# Side-chain recognition between a nanobody and an Alphabaculovirus endonuclease

Target endonuclease: MRHQSLYALYIIKTASRQYYTGISKNISQRFRQHQSGRGAKFLRSKTDLQLVYCSQNILCLGCALRVERRLKKRPISFKLKLIDRLINLEQLISFDCERNLCRK

Starting nanobody: QVQLVESGGGLVQAGGSLRLSCAASGFRVEFLKMAWYRQAPGKEREWVAAIGYGDDSKKYADSVKGRFTISRDNAKNTVYLQMNSLKPEDTAVYYCYVELARDYWGQGTQVTVSA

Modelled complex:
Amino acid sequence: MRHQSLYALYIIKTASRQYYTGISKNISQRFRQHQSGRGAKFLRSKTDLQLVYCSQNILCLGCALRVERRLKKRPISFKLKLIDRLINLEQLISFDCERNLCRK
Amino acid sequence: QVQLVESGGGLVQAGGSLRLSCAASGFRVEFLKMAWYRQAPGKEREWVAAIGYGDDSKKYADSVKGRFTISRDNAKNTVYLQMNSLKPEDTAVYYCYVELARDYWGQGTQVTVSA
Repeated sequence: MRHQSLYALYIIKTASRQYYTGISKNISQRFRQHQSGRGAKFLRSKTDLQLVYCSQNILCLGCALRVERRLKKRPISFKLKLIDRLINLEQLISFDCERNLCRK
Repeated sequence: QVQLVESGGGLVQAGGSLRLSCAASGFRVEFLKMAWYRQAPGKEREWVAAIGYGDDSKKYADSVKGRFTISRDNAKNTVYLQMNSLKPEDTAVYYCYVELARDYWGQGTQVTVSA
């Protein structure tokens, strides 16, 4: 059985109310990278970044990528409801972890 | 569920000190801009202090600079307002605030400073 660190899905809000979705095994380190301009290109010119949503680290890489892709395709209203905890991640996307690597 | 719960208010004499706490749930305080506001009777709610990411992120209203300090404890997911050299003019209900997709306020904690 392969050892695999688990991912969290997160959303960052910019000062201009733009919303960036990502996945990470270590959000503290990743957020510092975004703040310092060493992260995503979209965020490098942005100031006043805020981590407005972070799931628990429960997703294997495959499921994390699937969830990230599906959320990015949804209207912004889905992202806002997730941010405000009006819905949870499981309600937004039904997924079955094929390799049973996610934390249940 | 996003929730902010303030505590630490009370009655104190002028010149005294209080520390307010804002326990947050549903999000991590570490990376968010969070703020304290206050509302005196018959007045509009006014901004007091804010904290964002990093040490340079602390900002204060002129009326409280040098007397109040905002801070956070990431392990307890809590934001604090240390209030020193309190004046009767500081008497108000103090509110913790965060903006996610919507605005979130705590229920408030009363601070009363007697002469």

The site spans helices and strands of the target. The binder's CDR1 lies along the target strand Q50–V52, and its CDR2 meets the target helix bearing F31 and Q35. CDR3 reaches target K13 and R17 and a second helix bearing L80, I83 and D84, next to the loop residue R85. Both chains are numbered sequentially, without antibody conventions, and every mutation is in the binder.

All structures and binding effects here are computed, not measured. Each mutant is made from, and compared with, the best design so far, called the working design.

1. The E30M+Y53K mutant is predicted to leave the binder less able to bind the target. In CDR2, Y53 rests against target F31 and Q35, whereas lysine turns to target D48–Q50 and forms a salt bridge with D48. Position 30 in CDR1 has no lasting contact in either form. The new charge pair may not repay the lost ring contacts, and the starting design stays.

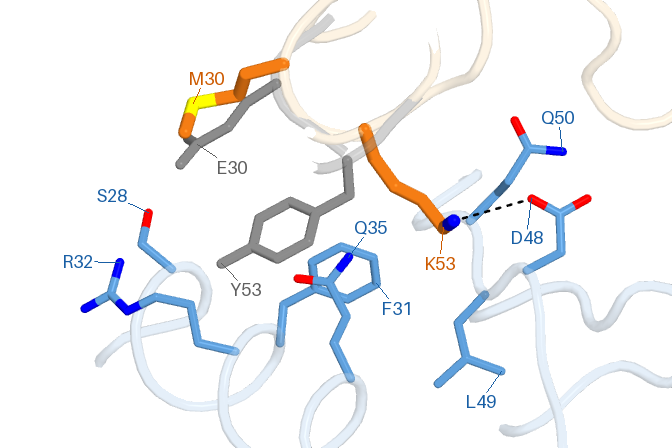
Y53K and E30M with target F31, Q35 and D48–Q50; in close-ups, old side chains are gray, new ones orange and target residues blue. Dashes in these pictures mark polar contacts in a single prediction; the text follows the consensus of the predictions, so the two can differ.

2. Carrying F31Y, the binder is expected to attach about as firmly as before. This CDR1 phenylalanine touches target S28, F31 and L51. Tyrosine keeps only L51 but adds a hydrogen bond between their backbones, apparently an even trade. The working design is unchanged.

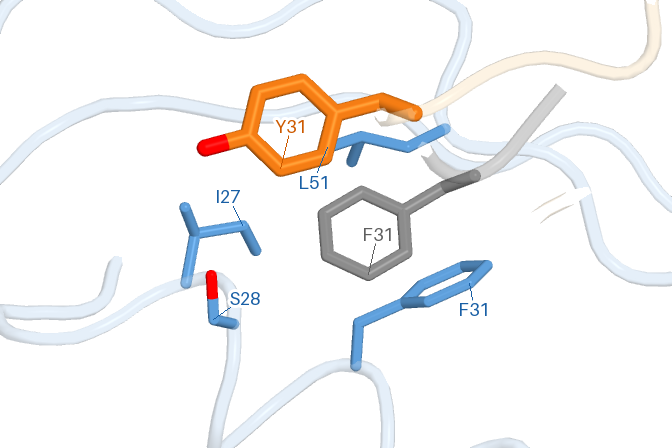
F31Y with target I27, S28, F31 and L51.

3. Following R28K+Y104A, predicted binding is greatly reduced, and the binder has no reliable placement. R28 in CDR1 only grazes the target, while Y104 in CDR3 lies against target D84 and hydrogen-bonds to it. Losing the ring is the likelier cause, though it is not tested alone. Neither mutation is kept.

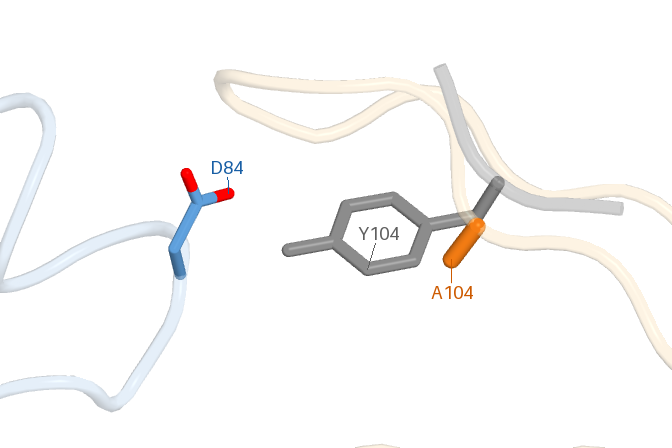
Y104A with target D84.

4. The K33R+R102S mutant is predicted to bind better. In CDR1, K33 makes a backbone hydrogen bond to target Q50; arginine lies against Q50 and forms a salt bridge with target D48. In CDR3, serine gives up the salt bridge of R102 with target D84 but hydrogen-bonds to it through both backbone and side chain. Several neighboring contacts shift too, so the credit cannot be divided. This becomes the working design.

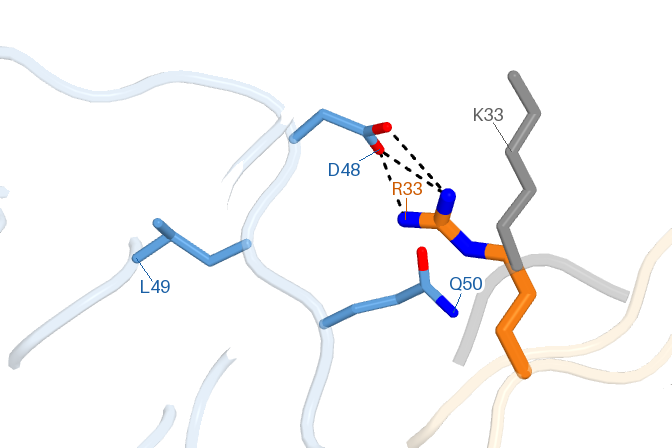
K33R with target D48, L49 and Q50.

5. With F27W+F31L in CDR1, the binder is expected to attach far less firmly. Tryptophan makes fuller contact with target R85 than F27 does. Leucine keeps target L51 and C54 but loses I27. Either the smaller side chain at 31 or the added bulk at 27 could be responsible, and both are dropped.

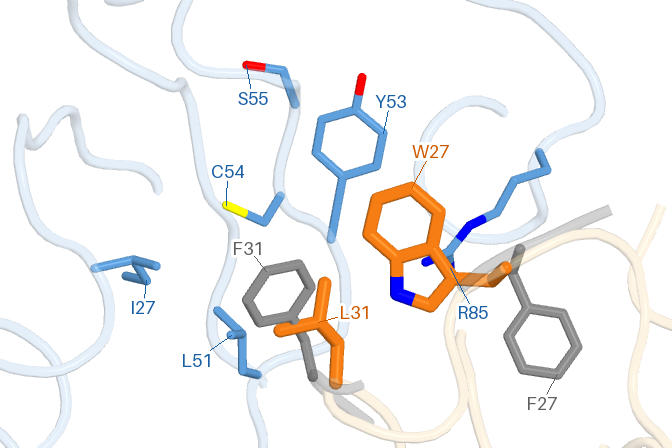
F31L and F27W with target I27, L51, C54 and R85.

6. Following S102Y, modelled binding is reduced. The backbone hydrogen bond to target D84 survives, but the side-chain one is lost, and a new bond from binder Y104 to D84 does not compensate. Serine probably holds its hydroxyl at a distance that suits the carboxylate, which the much longer tyrosine cannot match. Serine stays.

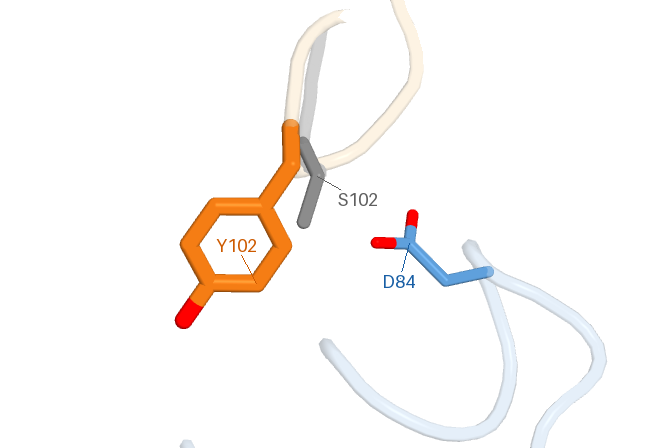
S102Y with target D84.

7. The Y53P+Y104F mutant is computed to be better able to bind. Proline only brushes the target where Y53 leaned on its S28 and F31, and binder F31 now takes up those two contacts. Binder G26 also regains a backbone hydrogen bond to target R85. F104 still lies against target D84, so the hydroxyl seems dispensable. Proline may make room for the CDR1 ring, though neither mutation is isolated. Both enter the working design.

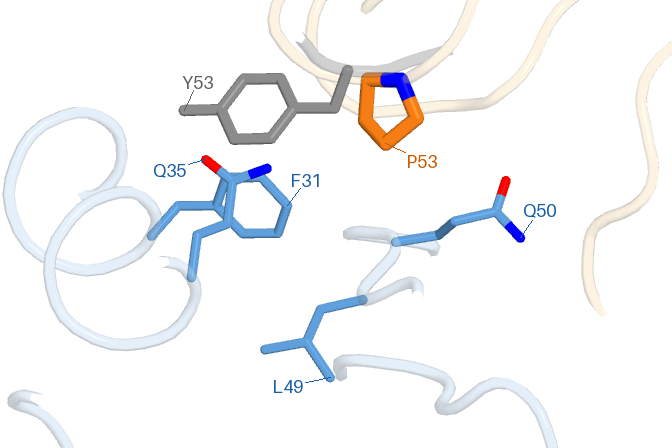
Y53P with target F31, Q35, L49 and Q50, the old binder superimposed on the new pose.

8. Carrying R33Q+S102R, the binder is predicted to hold less firmly. Glutamine keeps the backbone bond to target Q50 but, being neutral, loses the salt bridge with D48. Arginine at 102 lies against target D84 without serine's side-chain hydrogen bond. Either loss could matter, and R33 and S102 remain.

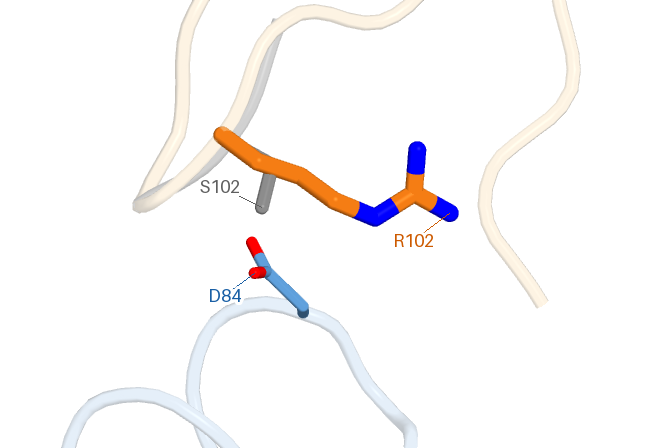
S102R with target D84.

9. Following R28T, predicted binding is enhanced. Arginine only skims target S28, and threonine makes no persistent contact. Target Q50 meanwhile exchanges contact with binder L32 for binder P53. These small changes do not explain the gain; an effect on the shape of CDR1 is one possibility. T28 joins the working design.

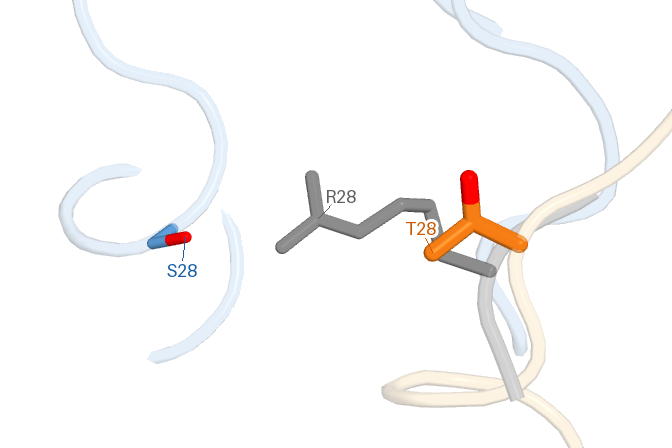
R28T with target S28.

10. The S102R+F104K mutant is predicted to be far less able to bind, and the model cannot place it with confidence. Both the serine hydroxyl and the ring beside target D84 are removed. Two positive side chains might seem suited to an aspartate, but fit appears to matter more here than charge. The pair is discarded.

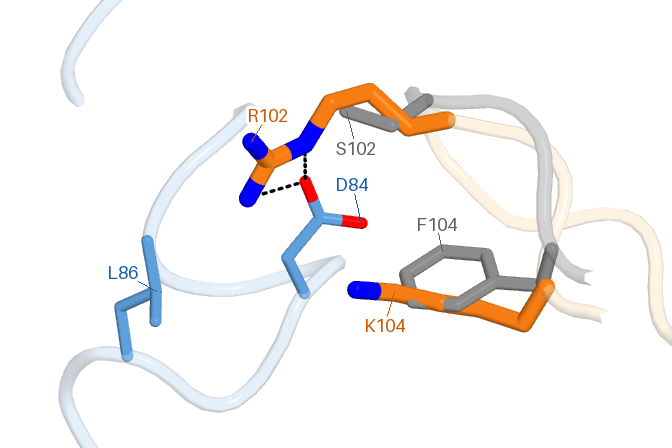
S102R and F104K with target D84 and L86.

11. With F31P+G54M, the binder is expected to attach less firmly. Binder F31 touches target S28, F31, R32 and L51 and donates or accepts a backbone hydrogen bond with L51; proline touches only target C54. Methionine in CDR2 adds contacts with target I27 and S28 where glycine had none, but binder G26, L32 and R33 each lose an interaction. CDR1 seems to be unseated, and the working design stands.

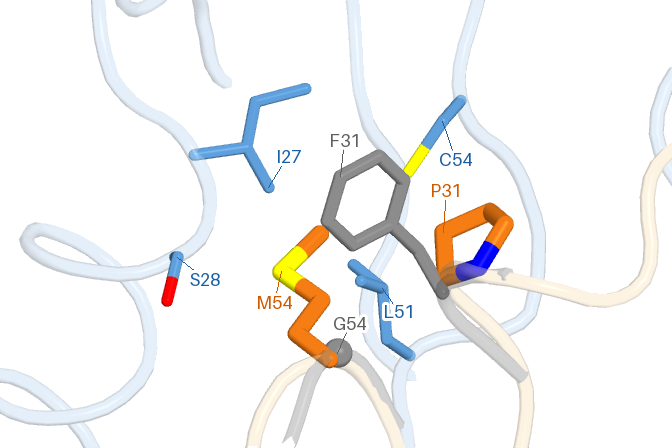
F31P and G54M with target I27, S28, L51 and C54, the old binder superimposed on the new pose.

12. Following F31V+S102D, computed binding falls sharply, and no dependable pose emerges. Valine is probably too short to span the target surface from S28 to L51, and aspartate would set a negative charge beside target D84. Either could be enough, and neither is retained.

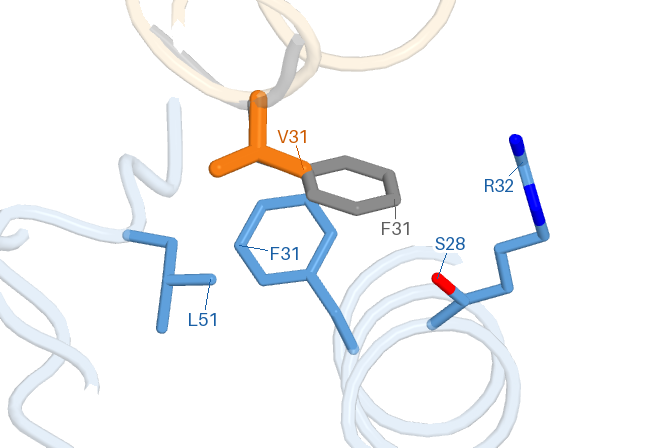
F31V with target S28, F31, R32 and L51, the mutant superimposed on the earlier design's pose.

13. The L100A+F104H mutant is predicted to bind far less well, with its position left uncertain. In CDR3, L100 makes a backbone hydrogen bond to target K13 and a nonpolar contact with V52, which alanine is unlikely to reach. Histidine offers target D84 a smaller, more polar ring. Hydrophobic surface is lost at both positions, and both mutations are dropped.

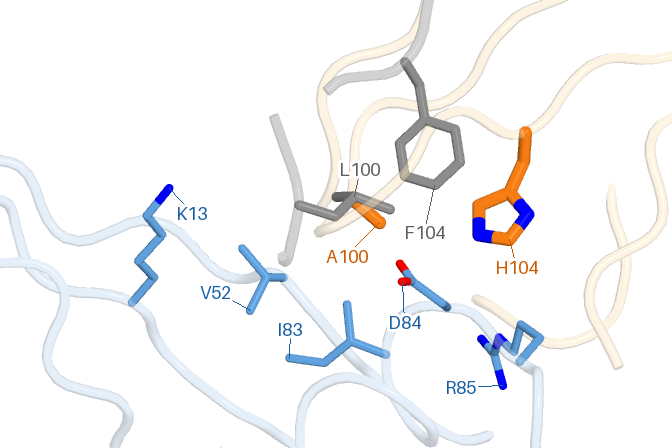
L100A and F104H with target K13, V52 and D84.

14. Carrying L32D+P53L, the binder is expected to attach far less firmly and finds no convincing pose. L32 in CDR1 covers target L51 and V52, nonpolar partners against which a carboxylate would be costly to bury. Leucine at 53 may also disturb the backbone bond to target Q35 and the contact with Q50 that P53 now makes. The working design is retained.

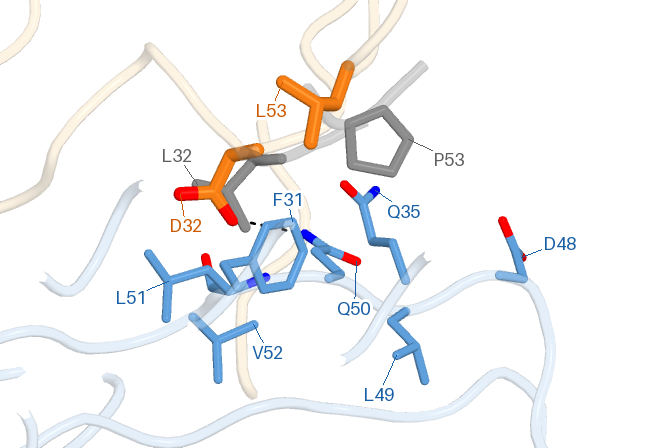
P53L and L32D with target Q35, Q50, L51 and V52.

15. Following F31L+A101L, predicted binding is much reduced, and the complex is not modelled reliably. A101 in CDR3 sits against target L80 and I83 with its backbone bonded to D84, so leucine may crowd that helix. F31L again removes the CDR1 ring, but again in company, so its share is unknown. Neither is kept.

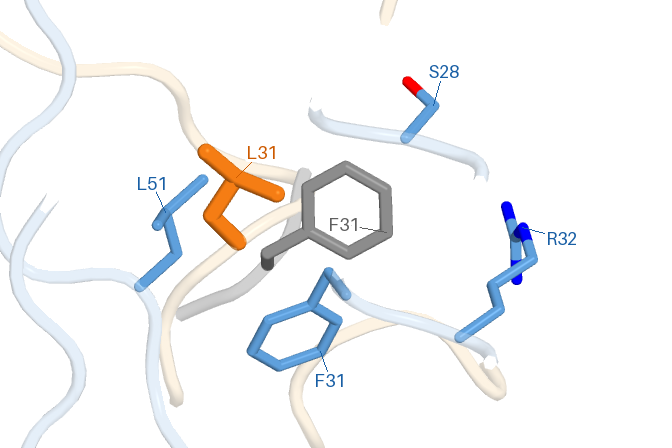
F31L with target S28, F31, R32 and L51, the mutant superimposed on the earlier design's pose.

16. The P53K+S102H mutant is computed to be far less able to bind. Lysine touches target D48 but gives up proline's contacts with Q35 and Q50. Histidine keeps both hydrogen bonds to target D84. The contacts point to position 53, although a cost from histidine's bulk cannot be excluded. Both mutations are set aside.

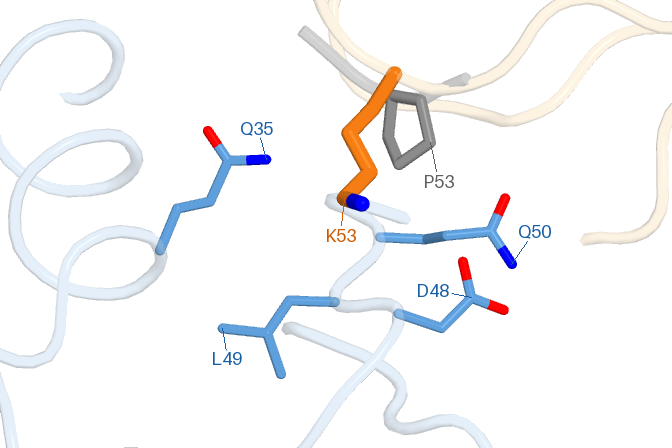
P53K with target Q35, D48, L49 and Q50.

17. With G26N+F27R in CDR1, the binder is predicted to hold far less firmly. Asparagine preserves the backbone bond to target R85. Where F27 only grazes R85, arginine touches target V52 and Y53 and hydrogen-bonds to the backbone of L51 and V52, but brings its charge close to R85. Binder L32 also loses target L51. Repulsion and the loss of glycine's flexibility may outweigh the new bonds, and the pair is not adopted.

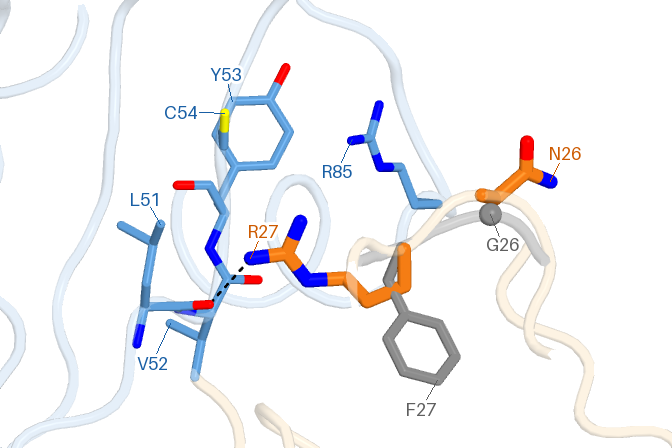
F27R and G26N with target L51, V52, Y53 and R85.

The best design overall is that of mutant 9, carrying R28T+K33R+Y53P+R102S+Y104F. It has a confidently modelled interface and is predicted to bind far better than the start.

Final nanobody: QVQLVESGGGLVQAGGSLRLSCAASGFTVEFLRMAWYRQAPGKEREWVAAIGPGDDSKKYADSVKGRFTISRDNAKNTVYLQMNSLKPEDTAVYYCYVELASDFWGQGTQVTVSA

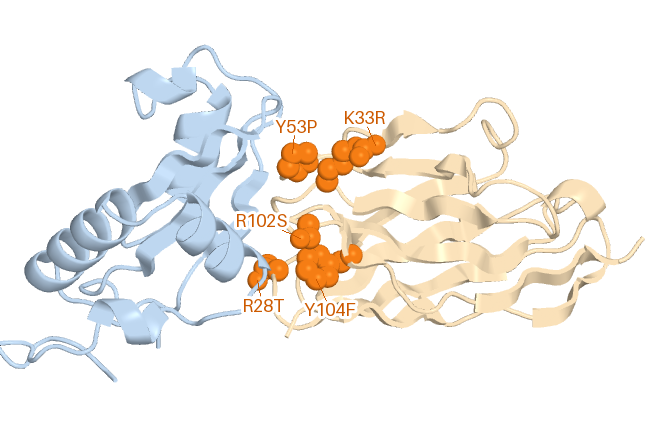
The final complex, with the target pale blue, the binder pale orange and side chains that differ from the start as orange spheres.

Against this target, the predictions favor an aromatic ring at binder position 31 and a nonpolar L32 over target L51 and V52. They favor proline at 53, threonine at 28 and arginine at 33, although the salt bridge from R33 to target D48 is absent from the final model. In CDR3 they favor a small A101 against target L80 and I83, with serine at 102 and an aromatic ring at 104 beside target D84. Binder L100 covers target V52, while E99 and E30 pair with target K13 and R17 and with R32, respectively; none of these is varied alone.

The predictions count against tyrosine at 102 and, with less certainty because the mutations come in pairs, against removing the ring at 31 or 104, lysine at 53, bulk at 101, acids at 32 or 102, and positive charge near target R85. Close fit and preserved backbone hydrogen bonds appear to serve this site better than added charge.